The target is an ATP-binding protein from Actinomycetota.

Target sequence: MSTEHDSSSGVSHNVPDRVSVSVPPRAEFVAICRLALAGLGGSTGLDQEEVADLKLAVTEACAHMIGTEEGDHPNLQVDFEVAPDRWTIEVRGGPESKDGKIPPRAFEADDLGLVVMRALVDEVTLEGIDNSSAVLRLVKHFRTT

Starting minibinder: RLFDLEDDDEFRRPPDDDWLVLKVTYSSSSSGRVKRAALRIPKEALDIEEIARIFARELDRFLERARR

This is the structural model for those sequences.
Amino acid sequence: MSTEHDSSSGVSHNVPDRVSVSVPPRAEFVAICRLALAGLGGSTGLDQEEVADLKLAVTEACAHMIGTEEGDHPNLQVDFEVAPDRWTIEVRGGPESKDGKIPPRAFEADDLGLVVMRALVDEVTLEGIDNSSAVLRLVKHFRTT
Amino acid sequence: RLFDLEDDDEFRRPPDDDWLVLKVTYSSSSSGRVKRAALRIPKEALDIEEIARIFARELDRFLERARR
């Protein structure tokens, strides 16, 4: 049982598990992402407050990537990379206009969603806006043993 | 009926106009296993609360199996 697909440099253990969920870019389907998070949180030992915080952060992240134009395609892809000391959540995708993909808006300092995300996780970044591969990334650190 | 989490070929099937597709991939670094599943939902049958309840139950089962 020792086959590895994604060996990382220099670390021989504790490579995180990864769950990816793909849903239509609509607010009602973000609940599915929250359910995936709850299942992962329960199986990795997060307490209810930690799970609730991450659920809210993911909700804000997905809302930012959906923007004001909901749709059925392309799907929003949410990746949960979970390790004992760190969760990384990445949100990609979002709806297209008839002229192609609409990139998500950049963060502004008074963005309420950004304020919420920063209050709940340790890092919030949005990269790749101008090359149609935008990724909103949340990182939360936890105590190591 | 609407929930088929074990078919890799179904996972890679492109979406069509009559269905919405939810996809889940699990990847274990320690074992090197990758498991994939998809739930296809007819667009005319959307009931988000029912879909969420079904998805939550099946996701728990999927993660349990994928980790073993």
């Amino acid at each position: 049982m020792s086959t590895e697909h994604d060996s990382s440099s220099g670390v021989s253990h504790n490579v995180p598990d990864r769950v990816s969920v793909s849903v239509p870019p609509r607010a009602e389907f973000v609940a599915i992402c929250r359910l995936a998070l709850a299942g992962l949180g329960g199986s990795t030992g997060l307490d209810q407050e930690e799970v609730a915080d991450l659920k809210l952060a993911v909700t804000e992240a997905c809302a930012h990537m959906i923007g004001t134009e909901e749709g059925d395609h392309p799907n929003l892809q949410v990746d949960f990379e979970v390790a004992p000391d760190r969760w990384t959540i990445e949100v990609r995708g979002g709806p297209e206009s008839k002229d192609g993909k609409i990139p998500p808006r950049a963060f502004e300092a008074d963005d309420l969603g950004l304020v919420v995300m920063r209050a709940l996780v340790d890092e919030v970044t949005l990269e790749g806006i101008d090359n149609s591969s935008a990724v909103l990334r949340l990182v939360k650190h936890f105590r190591t043993t | 009926r609407l929930f088929d989490l074990e078919d890799d070929d179904e996972f890679r099937r492109p979406p069509d106009d009559d269905w919405l597709v939810l996809k889940v991939t699990y990847s274990s670094s320690s074992s090197g296993r990758v498991k994939r599943a998809a739930l296809r939902i007819p667009k005319e049958a959307l009931d988000i609360e029912e879909i969420a309840r079904i998805f939550a139950r099946e996701l728990d089962r999927f993660l349990e199996r994928a980790r073993r």

All structures and changes in binding described here were computed, and none was measured.

The first mutant combined A52N and F55K in the binder's second helix, and it underperformed the starting design in silico. F55 had rested against the target's helical residues I32 and L35, which A52 only grazed. The mutant had no reliable docked position, so its contacts could not be read. A charge facing those greasy side chains was a plausible cause, although this pair could not separate the two substitutions.

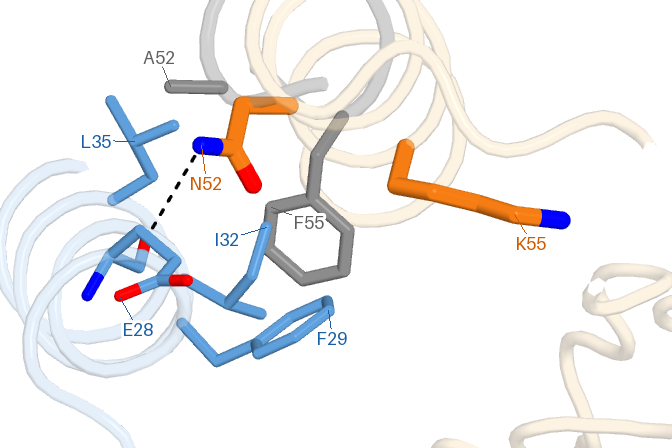
F55K and A52N near target E28, F29, I32 and L35, with old side chains gray, new ones orange and target residues blue. These views use one predicted model apiece and draw its polar contacts as dashes; the discussion ignores those that don't recur across predictions.

S27T, in the binder's first strand, ranked level with the parent (the best design so far, here still the starting one). Both serine and threonine hydrogen-bonded to target R18 from backbone to backbone, an interaction that had no need of the extra methyl group.

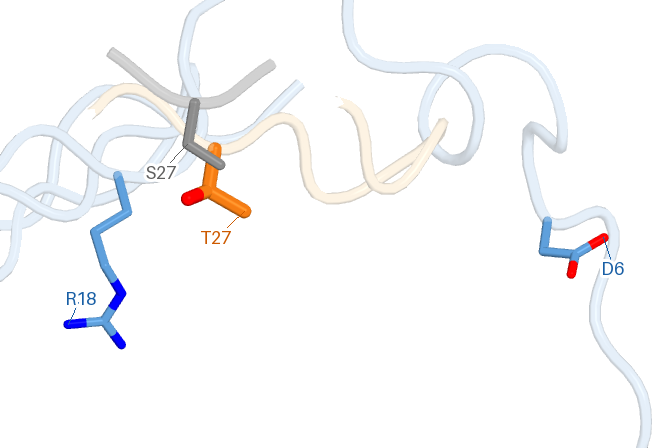
S27T with target D6 and R18.

With L46I, the modelled interface was no better or worse. Neither isomer at this binder loop position kept a steady hold on the target. Elsewhere, binder R67 lost its hydrogen bond to target S43, at no evident cost.

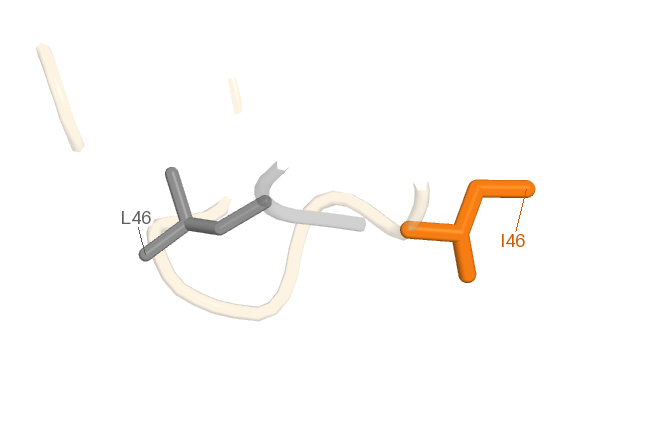
L46I, with the old binder overlaid on the new pose and no target residue close enough to draw.

F55S performed about as well as the parent in silico. Serine gave up the ring's contacts with target I32 and L35, only brushing I32, and the binder shifted. Binder L59 left target A36, while binder V24 and Y26 settled against target V21 and V19. Those gains along the strand may have offset the helix's losses.

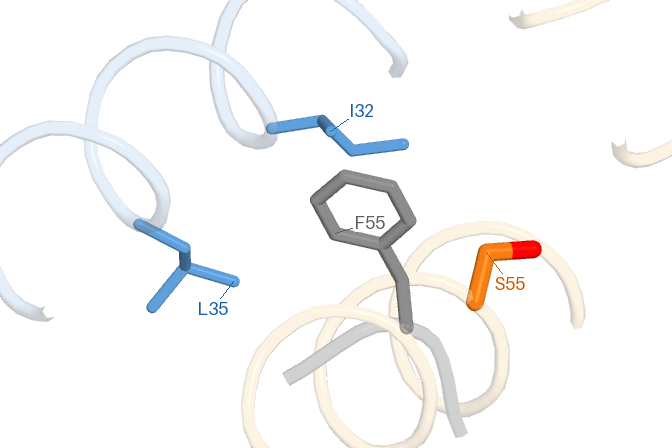
F55S beside target I32 and L35.

Pairing S28Y with D60N left the ranking essentially unchanged. Both original residues had been marginal to the interface. Now the tyrosine, on the binder's strand, lay against target N14, V15 and P16, and the helical asparagine hydrogen-bonded to the backbone of target G39. However, the binder moved and its Y26 let go of target D17, so the mutant seemed to trade one set of contacts for another.

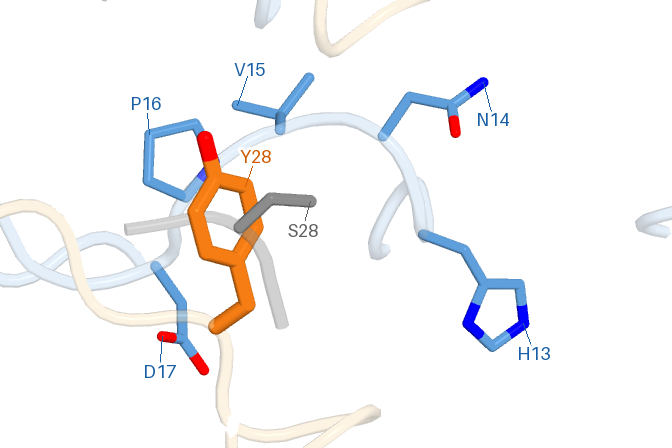
S28Y alongside target residues H13 to D17.

F55E made the modelled interface deteriorate. The phenylalanine's contact with target I32 and L35 was replaced by a complex too uncertain to interpret. Since serine had been tolerated, losing the ring was probably not the whole problem. More likely, a charge was costly to bury against this hydrophobic patch, which would also fit the lysine mutant.

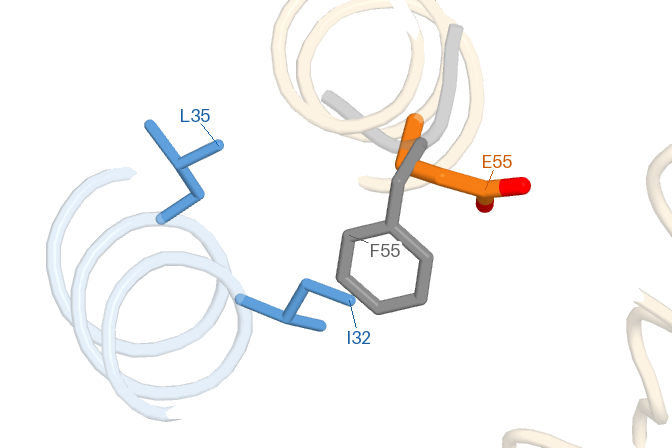
F55E with target I32 and L35.

The L22M and A56I mutant ranked alongside the parent. On the binder's strand, methionine kept leucine's contacts with target V23 and I32 but lost F29. On the helix, isoleucine met target L35 just as alanine had. Both sites remained hydrophobic, and neither found a new partner.

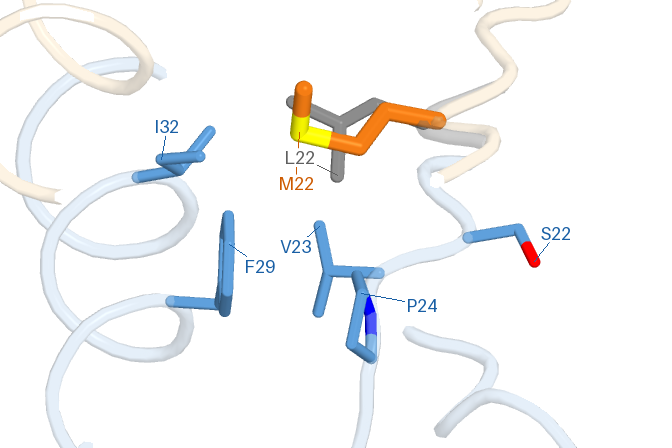
L22M among target S22, V23, P24, F29 and I32.

K23F made no appreciable difference in silico. The strand's backbone hydrogen bond to target S22 survived, and the ring added side-chain contact with S22 and P74. The contacts did not explain why this brought no benefit.

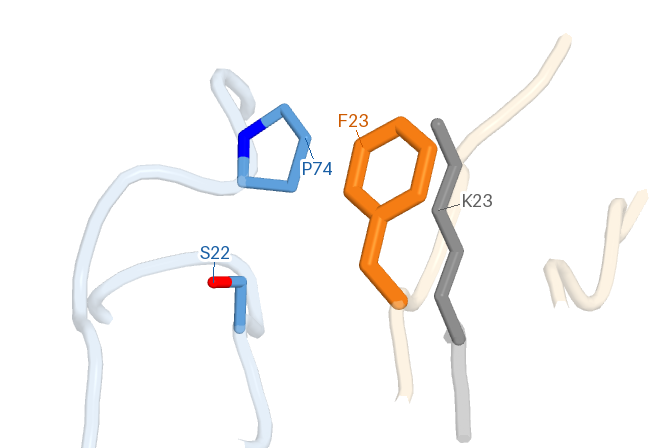
K23F next to target S22 and P74.

A52N by itself left the modelled interface about as good as before. Asparagine leaned on target L35, where alanine had hardly reached either L35 or I32. This tolerance pointed to F55K as the likelier liability in the first mutant.

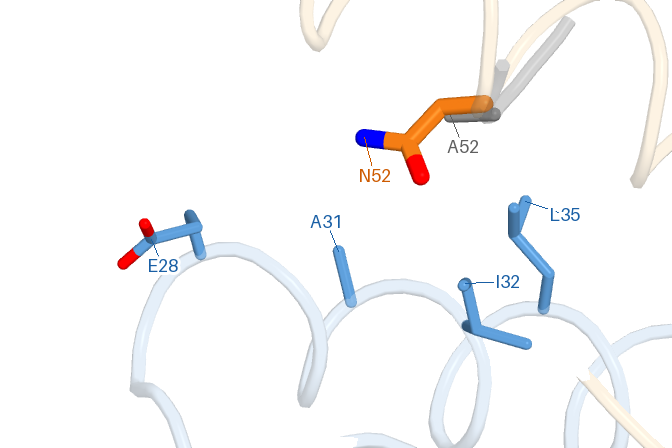
A52N near target E28, A31, I32 and L35.

S27T together with S31T also tied with the parent. Binder loop position 31 had no lasting target contact in either form, while T27 lost the bond to target R18 and only skimmed D17. The strand pairing slipped by two residues, with binder V21 and K23 taking over the backbone bonds to target S22 and S20 from K23 and T25. Apparently the predictions accepted either register.

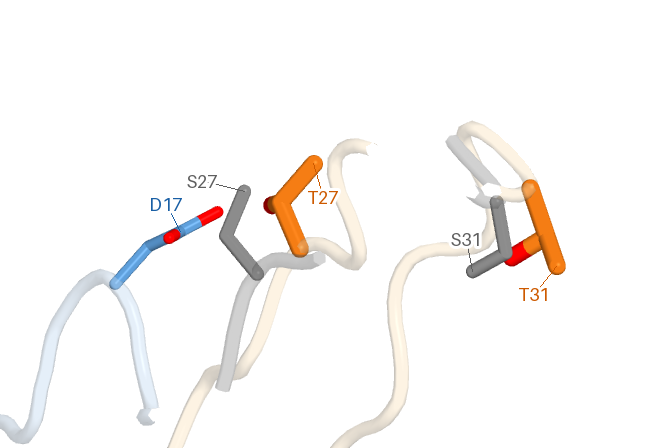
S27T and S31T near target D17, with the old binder overlaid on the new pose.

The mutant carrying K23H and A56N ranked worse. In the parent, K23 paired with the backbone of target S22 and A56 sat against target L35, but the mutant could not be placed with confidence. A polar amide beside that leucine may have been unfavorable, though neither substitution was tested alone.

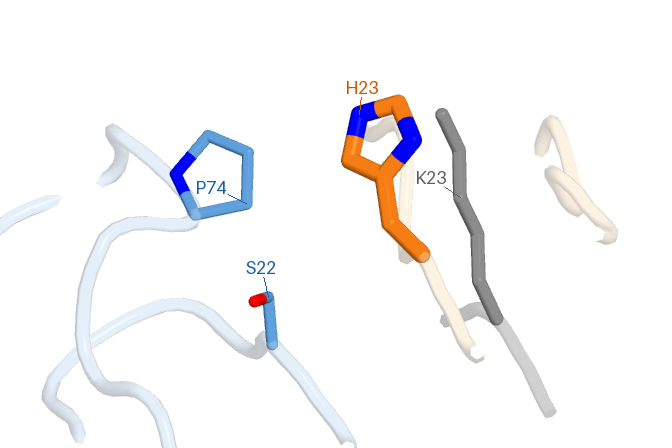
K23H with target S22 and P74.

L59F outperformed the parent in silico by a wide margin and became the new parent. From the binder's second helix, leucine had reached only target A36. Phenylalanine kept that contact and added V19 on the target's strand and L40 on its helix, while binder F55 also gained A36. The larger ring probably filled a hydrophobic hollow between strand and helix, where the small target alanine left room for it.

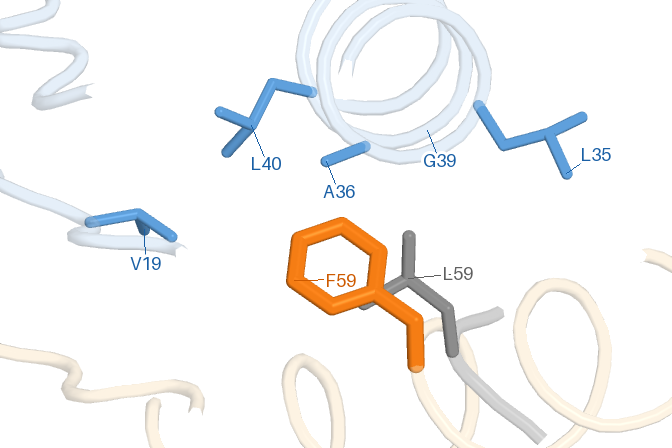
L59F among target V19, L35, A36, G39 and L40.

On this F59 background, K23T ranked much the same as its parent. Threonine preserved the backbone bond to target S22, as phenylalanine had. Small gains elsewhere, including binder L46 against target F29, did not amount to an advantage.

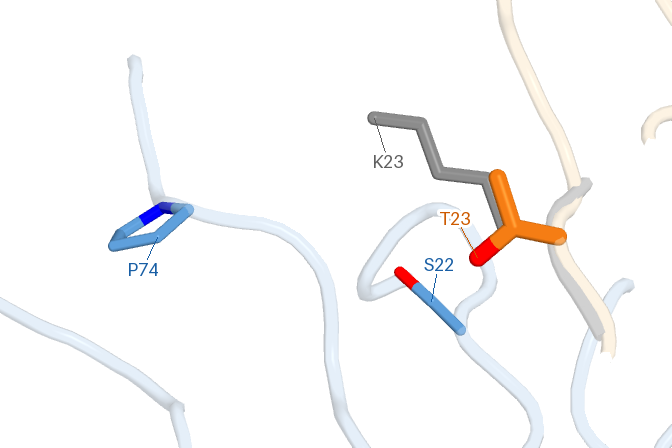
K23T beside target S22 and P74.

The modelled interface held steady with L20Q and L63Y. On the binder's strand, glutamine kept target P24, lost F29 and swapped contact with D72 for a hydrogen bond to its backbone. On the helix, tyrosine retained target L40, added V19 and S43, and hydrogen-bonded to D17. A loss at one site could have masked a gain at the other, but the pair left that unresolved.

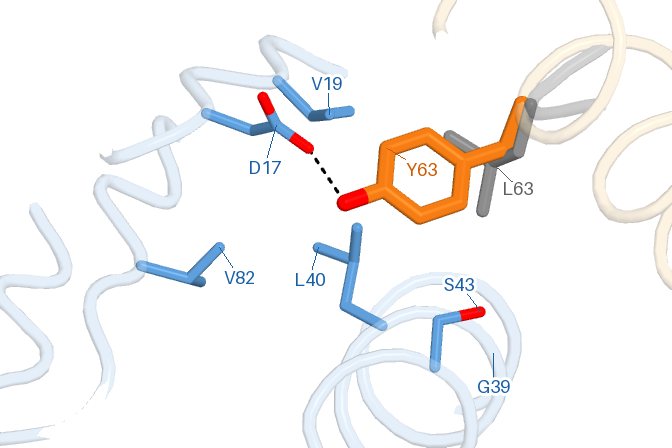
L63Y with target D17, V19, G39, L40, S43 and V82.

K23H combined with F59D underperformed severely in silico. No trustworthy complex emerged to replace the parent's, in which K23 bonded to target S22 and F59 nestled among target V19, A36 and L40. A short carboxylate would neither fill that hollow nor shed its water easily, making F59D the natural suspect. Still, K23H had now appeared in two mutants that ranked worse and could not be cleared.

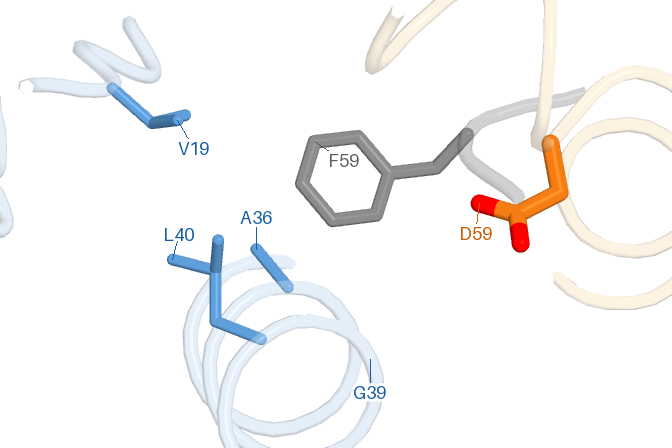
F59D near target V19, A36, G39 and L40, with the mutant overlaid on the earlier design's pose.

S27T, tried on the F59 parent, again made no real difference to the ranking. The backbone bond to target R18 persisted, and added contacts elsewhere, such as binder Y26 with target V19, brought no net gain.

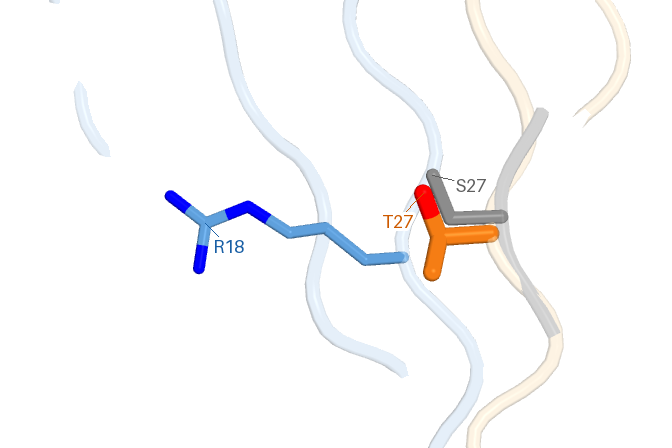
S27T with target R18.

With V24T and A56D, the modelled interface deteriorated sharply. The contacts hardly showed why: binder position 24 still skimmed target V19, S20 and V21, and position 56 still met target L35. The cause may have been chemical, since an aspartate now pressed on a leucine and a hydroxyl had replaced a methyl facing the target's strand. Trouble at 56 would fit the earlier asparagine and isoleucine mutants, but all of these carried a second substitution.

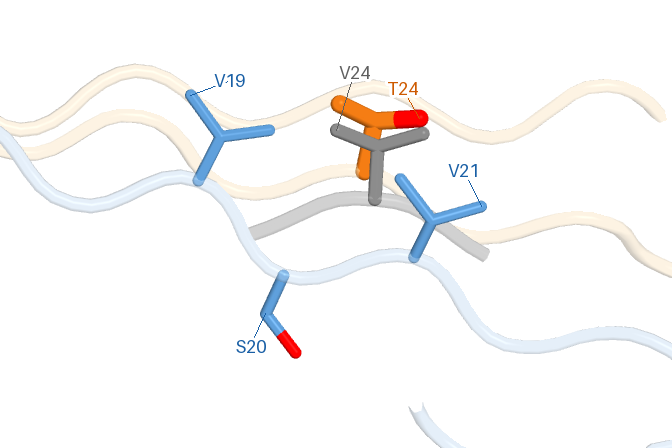
V24T opposite target V19, S20 and V21.

L22I with T25V, both in the binder's first strand, ranked plainly better and replaced the parent. Isoleucine touched the same target residues as leucine (V23, F29 and I32), and valine kept threonine's backbone bond to target S20. Elsewhere, binder V21 gained target P74 and binder F59 gained target G39. Beta-branched hydrophobic residues suit strands and may have seated this one more snugly, though the credit could not be divided between them.

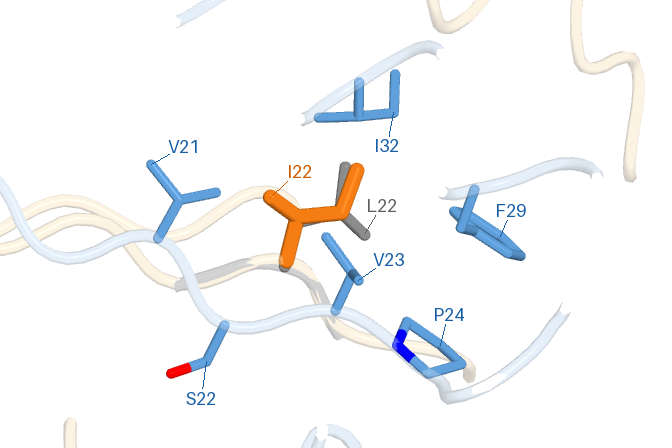
L22I among target V21, S22, V23, P24, F29 and I32.

That mutant was the best overall. It carried L59F, L22I and T25V, had a confidently predicted interface, and far outperformed the starting design in silico.

Final sequence: RLFDLEDDDEFRRPPDDDWLVIKVVYSSSSSGRVKRAALRIPKEALDIEEIARIFAREFDRFLERARR

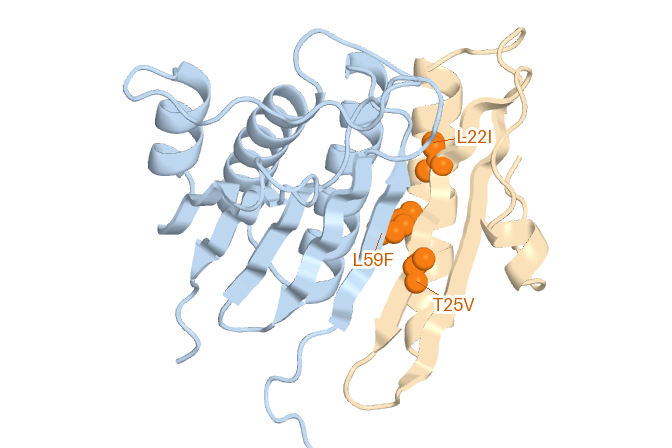
The final complex, with the target pale blue, the binder pale orange and side chains that differ from the start as orange spheres.

For this target, the predictions favored a paired strand beside a hydrophobic helix face. Binder positions 23, 25 and 27 bonded to the backbone of target S22, S20 and R18, and tolerated some side-chain variety. The clearest gain came from a large aromatic at binder 59, reaching target V19, A36, G39 and L40. Isoleucine at 22, against target V23, F29 and I32, helped in combination with valine at 25.

Binder L20, I48, F55, A56 and L63 completed the nonpolar face over target P24, F29, I32, L35 and L40. At the edges, binder K43 formed a salt bridge with target D72, and binder Y26 and R67 engaged target D17, though these three were never substituted.

The predictions argued against charge at binder 55 and, on evidence from paired substitutions only, against asparagine or aspartate at 56 and aspartate at 59. Their partners, K23H and V24T, remained under suspicion too. Extra contacts around the rim generally left the ranking unchanged, so the modelled route to tighter binding was to fill the hydrophobic center while preserving the strand pairing.